Fitting a minibinder to a zinc-ribbon domain-containing protein

The binder starts out covering a helical face of its target, a zinc-ribbon domain-containing protein from Eubacteriales. Leucine, valine, threonine and tyrosine form a strip to pack against, and positively charged lysines and an arginine lie alongside it.

Target sequence: MEFIKNISEKAKDIGEKAKEITKKSGELVEVTKMRYEISKLEKIMVNNIEAIGELYYRKFKGEEALAEEIERLCQSTQAVEQDILNFKEQIDKLMPKPPVCPACNTQLPEEGKFCPNCGTKVIE

Starting binder, 67 residues: NRRRRRIIEAIESELERRNDPRYQEVYVAIIEILEEDGDFDDDLIDFVLDEGFPPDVVRRLRRYVRQ

Co-folded model of the target and the binder:
Amino acid sequence: MEFIKNISEKAKDIGEKAKEITKKSGELVEVTKMRYEISKLEKIMVNNIEAIGELYYRKFKGEEALAEEIERLCQSTQAVEQDILNFKEQIDKLMPKPPVCPACNTQLPEEGKFCPNCGTKVIE
Amino acid sequence: NRRRRRIIEAIESELERRNDPRYQEVYVAIIEILEEDGDFDDDLIDFVLDEGFPPDVVRRLRRYVRQ
């Protein structure tokens, strides 16, 4: 191989790696932004569940006219839950999860032939 | 605004200082969120904590939320 061809191939190879890293970094950034949205929605879920519980306890103690408020909050909470599930689905499309060990559900490393947690053989 | 711009500059400086590929996409995501009119608040700091950022990085970022 000529010296010039060898340099050209090395430069092209570096360029291809840079493109691939940039594309993957962009997808990772989008997944990270979606995880941030999920984090915010999960806080809303926690707050809503706590509020539902508080409203229900007030109703149990005798406070009247809370049933509609409880129902509206449950419906709103269900909508938030659906939004979380939608974001998780989008993330899975971009970054499929590695397989899990069938014995202990530990996430398997891509190169491992054995589960690092329980030692189960996970050949293909 | 001026506060948001300072925060973006601090994050960019931390990105250059750390040069840690493990956290690079999170720094970029935070910058993009702030540029897209996001708020730098406790929700974002809590998210950064959940992503496993080193404590010194979290402490520096937290100063821009409250002091």
């Amino acid at each position: 191989m000529e010296f010039i061809k060898n340099i050209s191939e090395k430069a092209k190879d570096i360029g291809e790696k840079a493109k691939e890293i940039t594309k993957k970094s962009g997808e990772l950034v989008e997944v990270t932004k979606m995880r941030y949205e999920i984090s915010k929605l999960e806080k809303i879920m926690v707050n809503n569940i706590e509020a539902i519980g508080e409203l229900y306890y007030r109703k149990f103690k005798g406070e009247e006219a809370l049933a509609e408020e409880i129902e509206r909050l449950c419906q709103s909470t269900q909508a938030v839950e659906q939004d979380i599930l939608n974001f998780k689905e989008q993330i899975d499309k971009l970054m499929p999860k590695p397989p899990v060990c069938p014995a202990c559900n530990t996430q398997l490393p891509e190169e491992g032939k054995f589960c690092p947690n329980c030692g189960t053989k996970v050949i293909e | 605004n001026r506060r948001r711009r300072r925060i973006i500059e601090a994050i960019e400086s931390e990105l250059e200082r750390r040069n840690d590929p493990r956290y690079q996409e999170v720094y970029v995501a935070i910058i993009e969120i702030l540029e897209e009119d996001g708020d730098f608040d406790d929700d974002l700091i809590d998210f950064v904590l959940d992503e496993g950022f080193p404590p010194d990085v979290v402490r520096r970022l937290r100063r821009y939320v409250r002091q």

The binder's second helix lies over target L28, V29, T32 and K33, and its third meets target R35, Y36, K40 and K43. Every structure and binding effect here is computed, with nothing measured in a lab. Each variant is made from the parent, the best design so far, and compared with it. Edits are always to the binder.

Q: Binder D43 rests on target K40 and forms a salt bridge with K43, while binder F47 lies against target T32, R35 and Y36. What does D43E+F47L do?

A: It is expected to reduce affinity. The model cannot place the variant reliably, so there are no new contacts to read. The longer acid or the missing ring could be responsible.

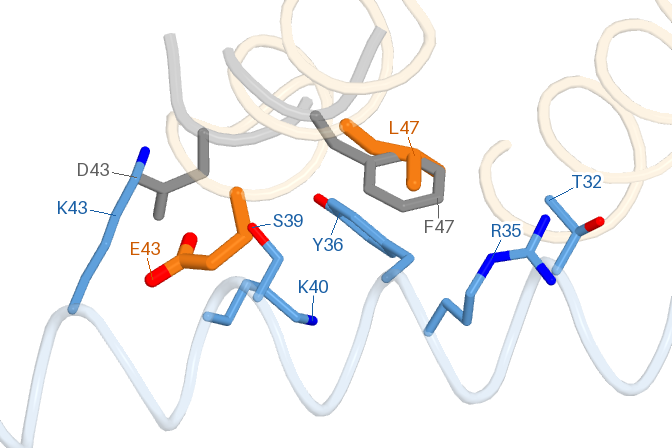
D43E+F47L on the parent's pose, with old side chains in gray, new ones in orange and target residues, including Y36 and K43, in blue. Each close-up shows one of several predicted models, with close polar atoms joined by dashes; the discussion ignores those that don't recur across predictions.

Q: Binder A29 sits against target T32 and K33. How does A29E fare?

A: The variant is less likely to bind, by the model, and finds no clear position. Glutamate could in principle pair with the lysine, but this spot probably has too little room.

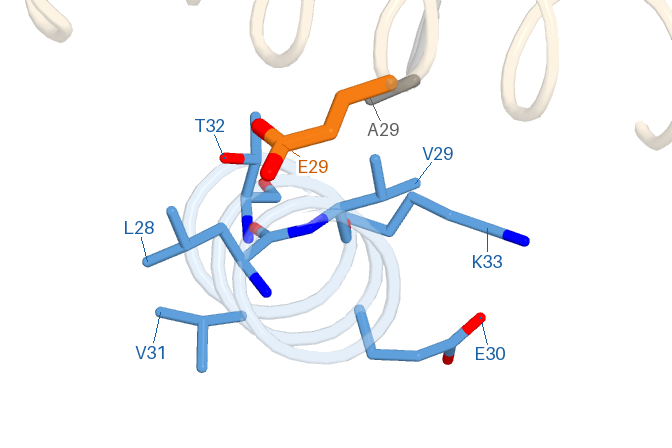
A29E on the parent's pose, near target T32 and K33.

Q: Binder E32 pairs with target K33, close to the target's like-charged E30. Binder L44 and F47 both touch target Y36. What about E32D+L44G+F47H?

A: Lower affinity is expected, and the docking is uncertain. The edits shorten an acid, remove a side chain and make a ring more polar, and their effects cannot be separated.

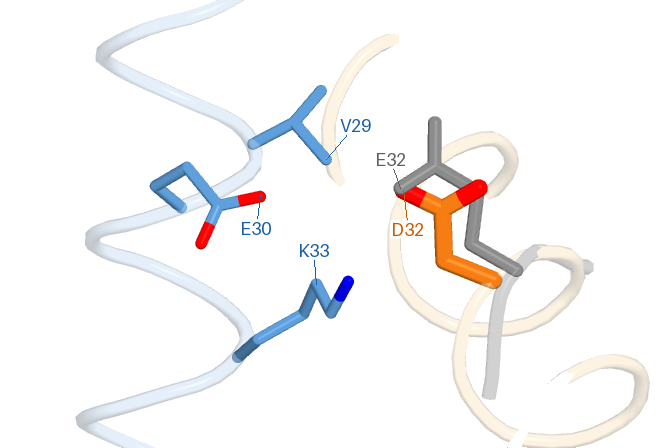
E32D on the parent's pose, near target E30 and K33.

Q: Binder V26 touches target T32, and binder L44 and F47 meet target Y36. What happens with V26T+L44V+F47D?

A: By the model, binding becomes less likely, with no dependable pose. Replacing a broad ring with a small charged group is the most drastic edit and a plausible cause.

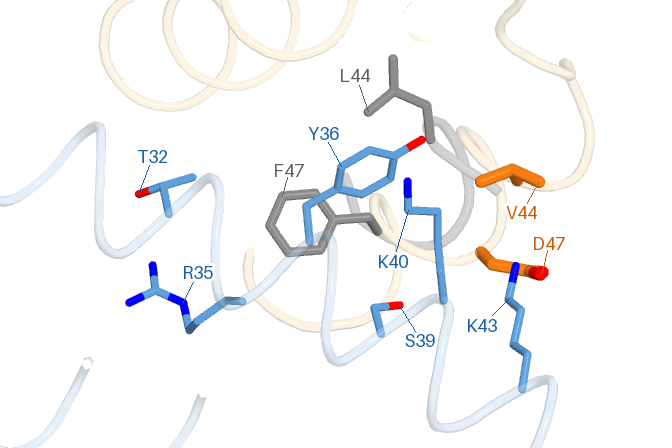
L44V+F47D on the parent's pose, near target R35 and Y36.

Q: Binder F47 and E51 share target R35, one by packing and the other through a salt bridge. How does F47L+E51Y compare?

A: The pair is expected to reduce affinity, and no convincing complex forms. Tyrosine lacks glutamate's charge, and leucine may cover less of the strip than phenylalanine.

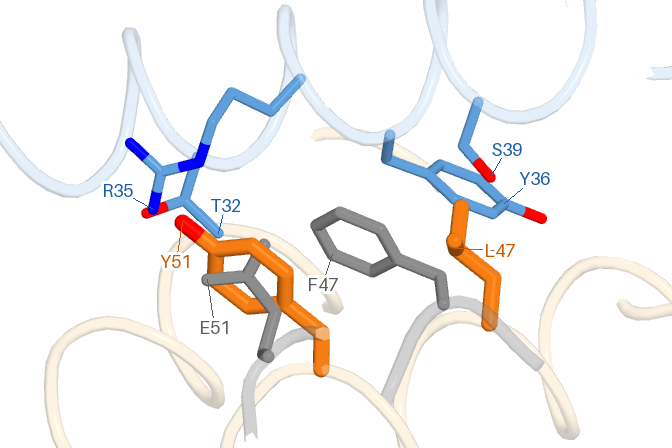
F47L+E51Y on the parent's pose, near target T32, R35 and Y36.

Q: V26Q+L44V alters the binder's contacts with target T32 and Y36, respectively. What is the effect?

A: This variant is less likely to bind, by the model, which leaves its placement unresolved. Glutamine may be too long and polar for the space valine fills, though it is not tested alone.

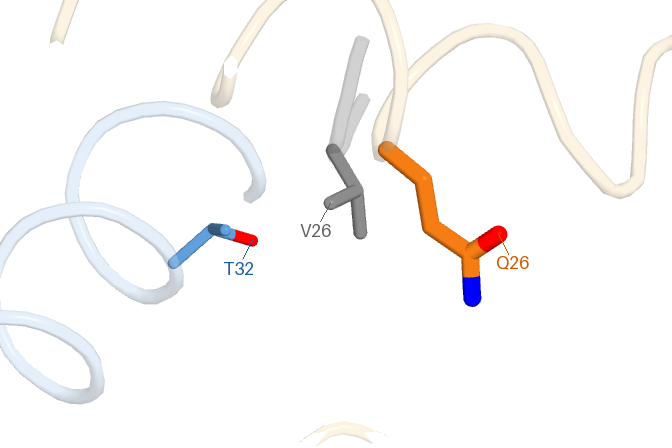
V26Q on the parent's pose, near target T32.

Q: Binder F40, in a loop, and D50, in the third helix, make no lasting target contact, while L44 touches target Y36. What does F40S+L44V+D50S do?

A: Predicted affinity is about the same, and the parent stays. Neither serine engages the target, and V44 still meets Y36, suggesting that a smaller nonpolar residue suffices. The pose shifts: binder A29 and E32 gain packing against target V29 and K33, respectively, and binder D39 hydrogen-bonds to target Y36. Perhaps offsetting this, binder V26 leaves target T32 and binder E36 loses its salt bridge to target K33.

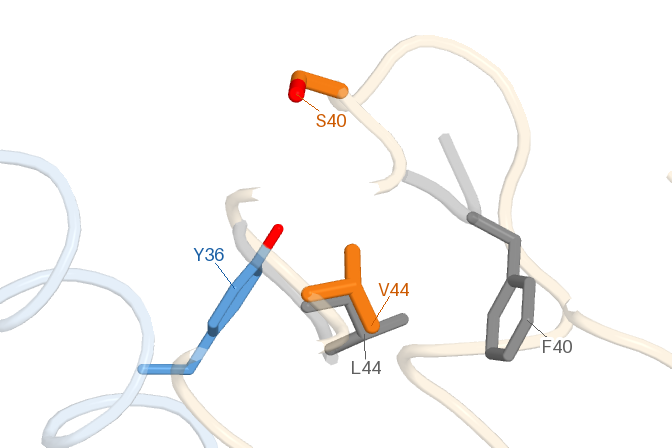
L44V+F40S, with target Y36.

Q: Binder E25 lies on target L28 and V29, and binder F47 spans target T32, R35 and Y36. What follows from E25D+F47D?

A: Affinity is expected to fall, and the model settles on no pose. Short, charged aspartates probably offer too little surface to maintain the packing.

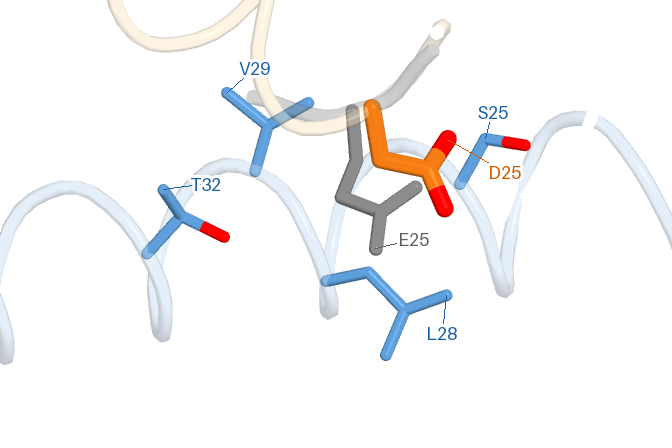
E25D on the parent's pose, near target L28 and V29.

Q: Binder A29 touches target T32 and K33, and binder E51 pairs with target R35. How about A29S+E51K?

A: The model rates it less likely to bind and gives no trustworthy arrangement. Lysine may repel the target arginine, and serine may suit the alanine's spot poorly.

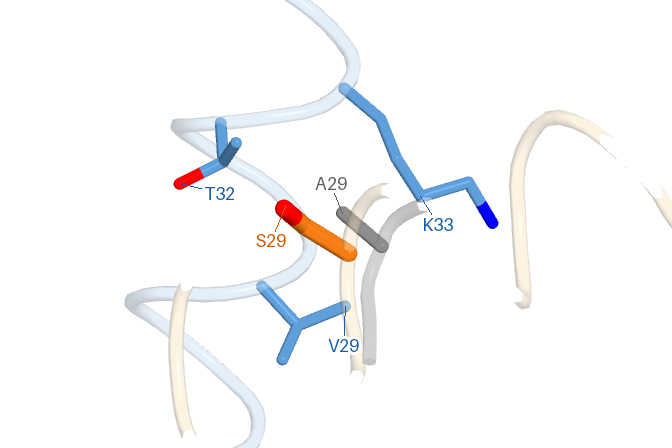
A29S on the parent's pose, near target T32 and K33.

Q: Binder V28 contacts target V29, and binder loop residue D39 grazes target Y36. What comes of V28S+D39I?

A: Binding is about as likely as before, by the model, so the parent is kept. S28 only brushes target V29, and I39 makes no lasting contact. The contacts do not explain why the lighter packing costs so little.

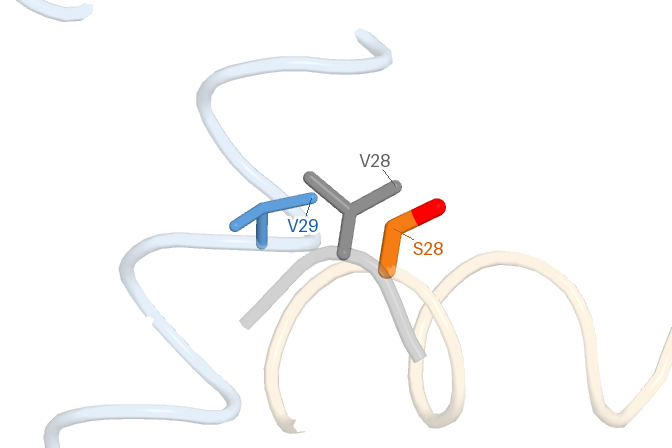
V28S, with target V29.

Q: Binder E25 meets target L28 and V29, binder L44 meets target Y36, and binder G38 sits in a loop without a regular partner. What does E25L+G38P+L44V do?

A: It is expected to reduce affinity, and no reliable complex emerges. Proline cannot adopt many of glycine's backbone shapes, so it may distort the loop between the two contacting helices.

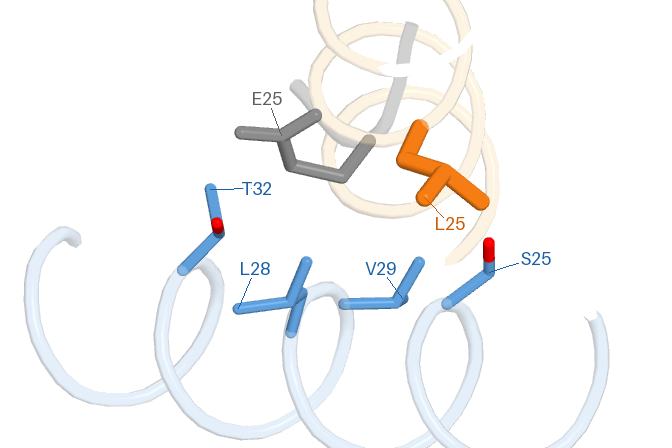
E25L on the parent's pose, near target L28 and V29.

Q: Binder E12, in the first helix, has no consistent target contact, while E25 and L44 touch the strip as before. How does E12D+E25L+L44V fare?

A: It is more likely to bind, by the model, and becomes the parent. In a shifted pose, L25 rests on target L28, V44 keeps target Y36, and D12 skims target G15, E16 and A18. Binder A29 loses touch with target K33. Leucine plausibly suits its nonpolar neighbor, but E25L+L44V also appears in the previous variant, so the accompanying edit matters.

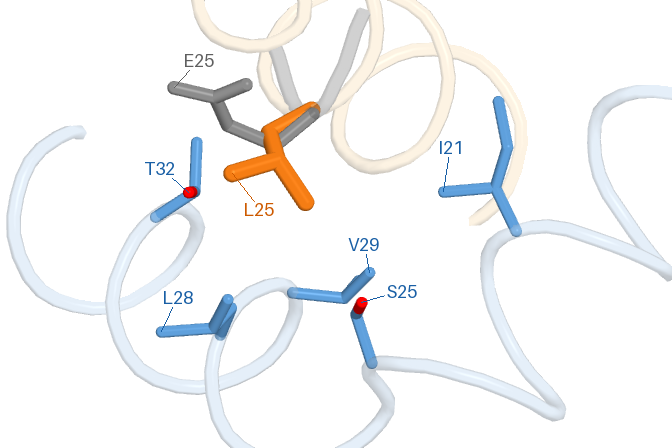
E25L, with the old binder laid onto the new pose, near target L28 and V29.

Q: Binder D12 now lightly touches target G15, E16 and A18. What does D12N do?

A: This edit is expected to enhance affinity and is carried forward. N12 hydrogen-bonds to the backbone of target D13 and G15 and lies against I14, while binder N19 gains a hydrogen bond to target K17. The likely reason is that asparagine can donate hydrogen bonds and brings no negative charge toward target D13 and E16.

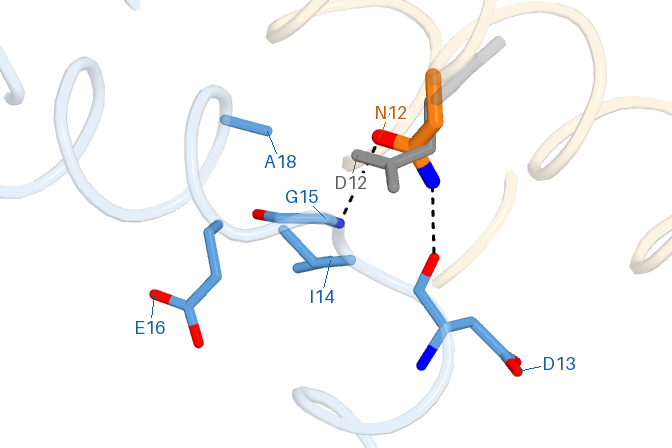
D12N, with target D13, I14 and G15.

Q: In this parent, second-helix residues I31 and E35 both touch target I14, and E35 is near the like-charged target D13. What about I31V+E35L?

A: The variant is far less likely to bind, by the model, and is set aside. It has no dependable pose to explain the drop. Trimming I31 may weaken packing against target I14 or within the binder.

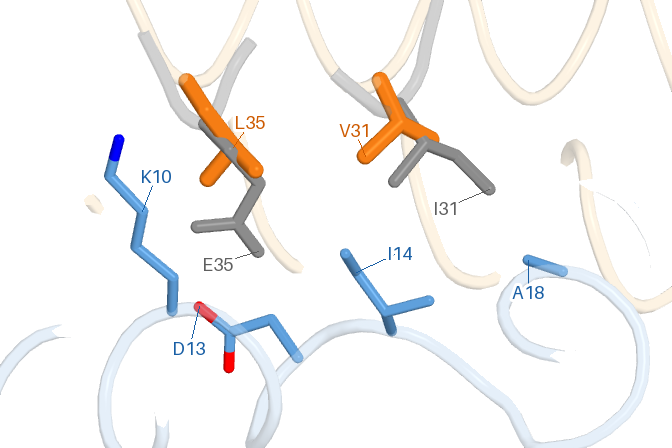
I31V+E35L on the parent's pose, near target D13 and I14.

Q: Binder R18 is a loop residue with no stable target contact, and binder E35 still sits by target D13 and I14. What about R18E+E35L?

A: Enhanced affinity is expected, and this becomes the parent. L35 nestles against target K10 and I14, with a backbone hydrogen bond to K10. Binder E18 and L15 form backbone hydrogen bonds with target K17, replacing the bond from binder N19. Leucine probably removes repulsion from target D13 while adding packing, though neither edit is isolated. The result also points to I31V, alone or in combination, as the previous variant's problem.

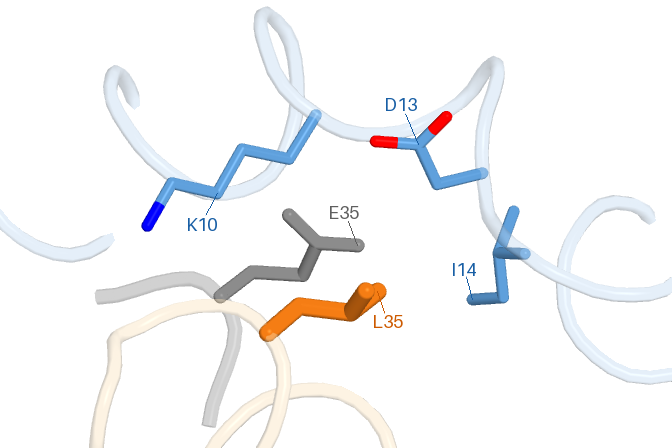
E35L, with target K10, D13 and I14.

Q: Binder Q24, in the second helix, leans on target I21. What does Q24K do?

A: It is expected to reduce affinity, so the parent stays. K24 holds no target contact, binder L15 and E18 lose their bonds to target K17, and binder L25 comes off target V29. An added positive charge may be unwelcome on this lysine-rich surface.

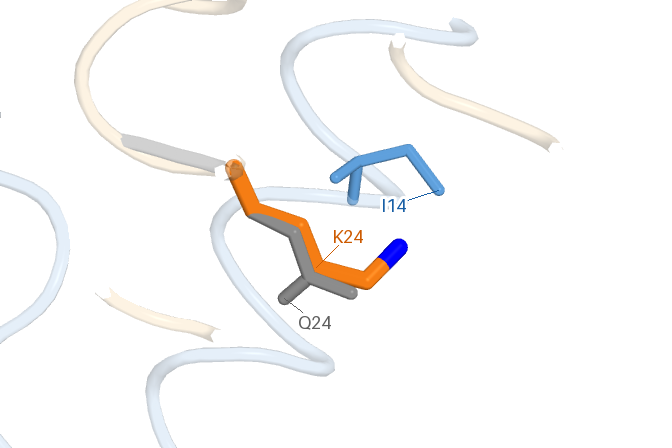
Q24K, with the old binder laid onto the new pose and target I14 shown.

The best design overall is E12N+R18E+E25L+E35L+L44V relative to the start, and it is far more likely to bind, by the model.

Final binder: NRRRRRIIEAINSELERENDPRYQLVYVAIIEILLEDGDFDDDVIDFVLDEGFPPDVVRRLRRYVRQ

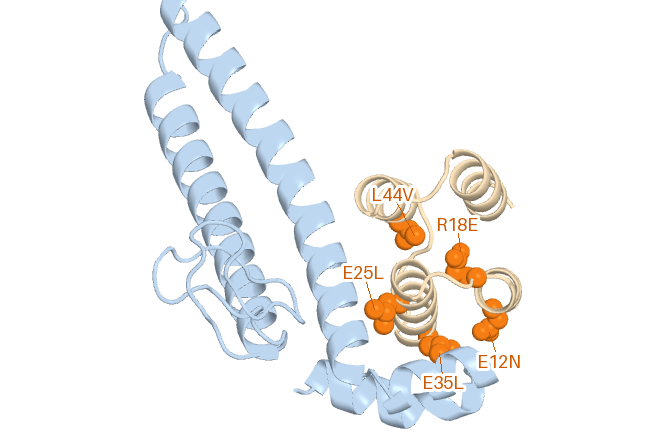
The final complex, with the target in pale blue, the binder in pale orange and side chains that differ from the start as orange spheres.

So what does this target want? The predictions favor nonpolar side chains along its strip: binder L25 and V28 around target V29, a small A29 against target T32, and binder I33, V44 and the aromatic F47 around target Y36. Acids meet the bordering charges, with binder E32 and E36 at target K33, binder D43 and D46 at target K43, and binder E51 at target R35.

They also favor covering the target from K10 to I21, using binder L15, Q24 and L35 for packing and L15, E18 and L35 for backbone hydrogen bonds. Asparagine is preferred to aspartate at binder position 12, although its contacts are not among those of the final interface.

The clearest edits to avoid are A29E and Q24K, each predicted to reduce affinity on its own. Replacing F47 or E51, shortening I31 and putting proline at position 38 also look unfavorable, though that evidence comes only from combined edits.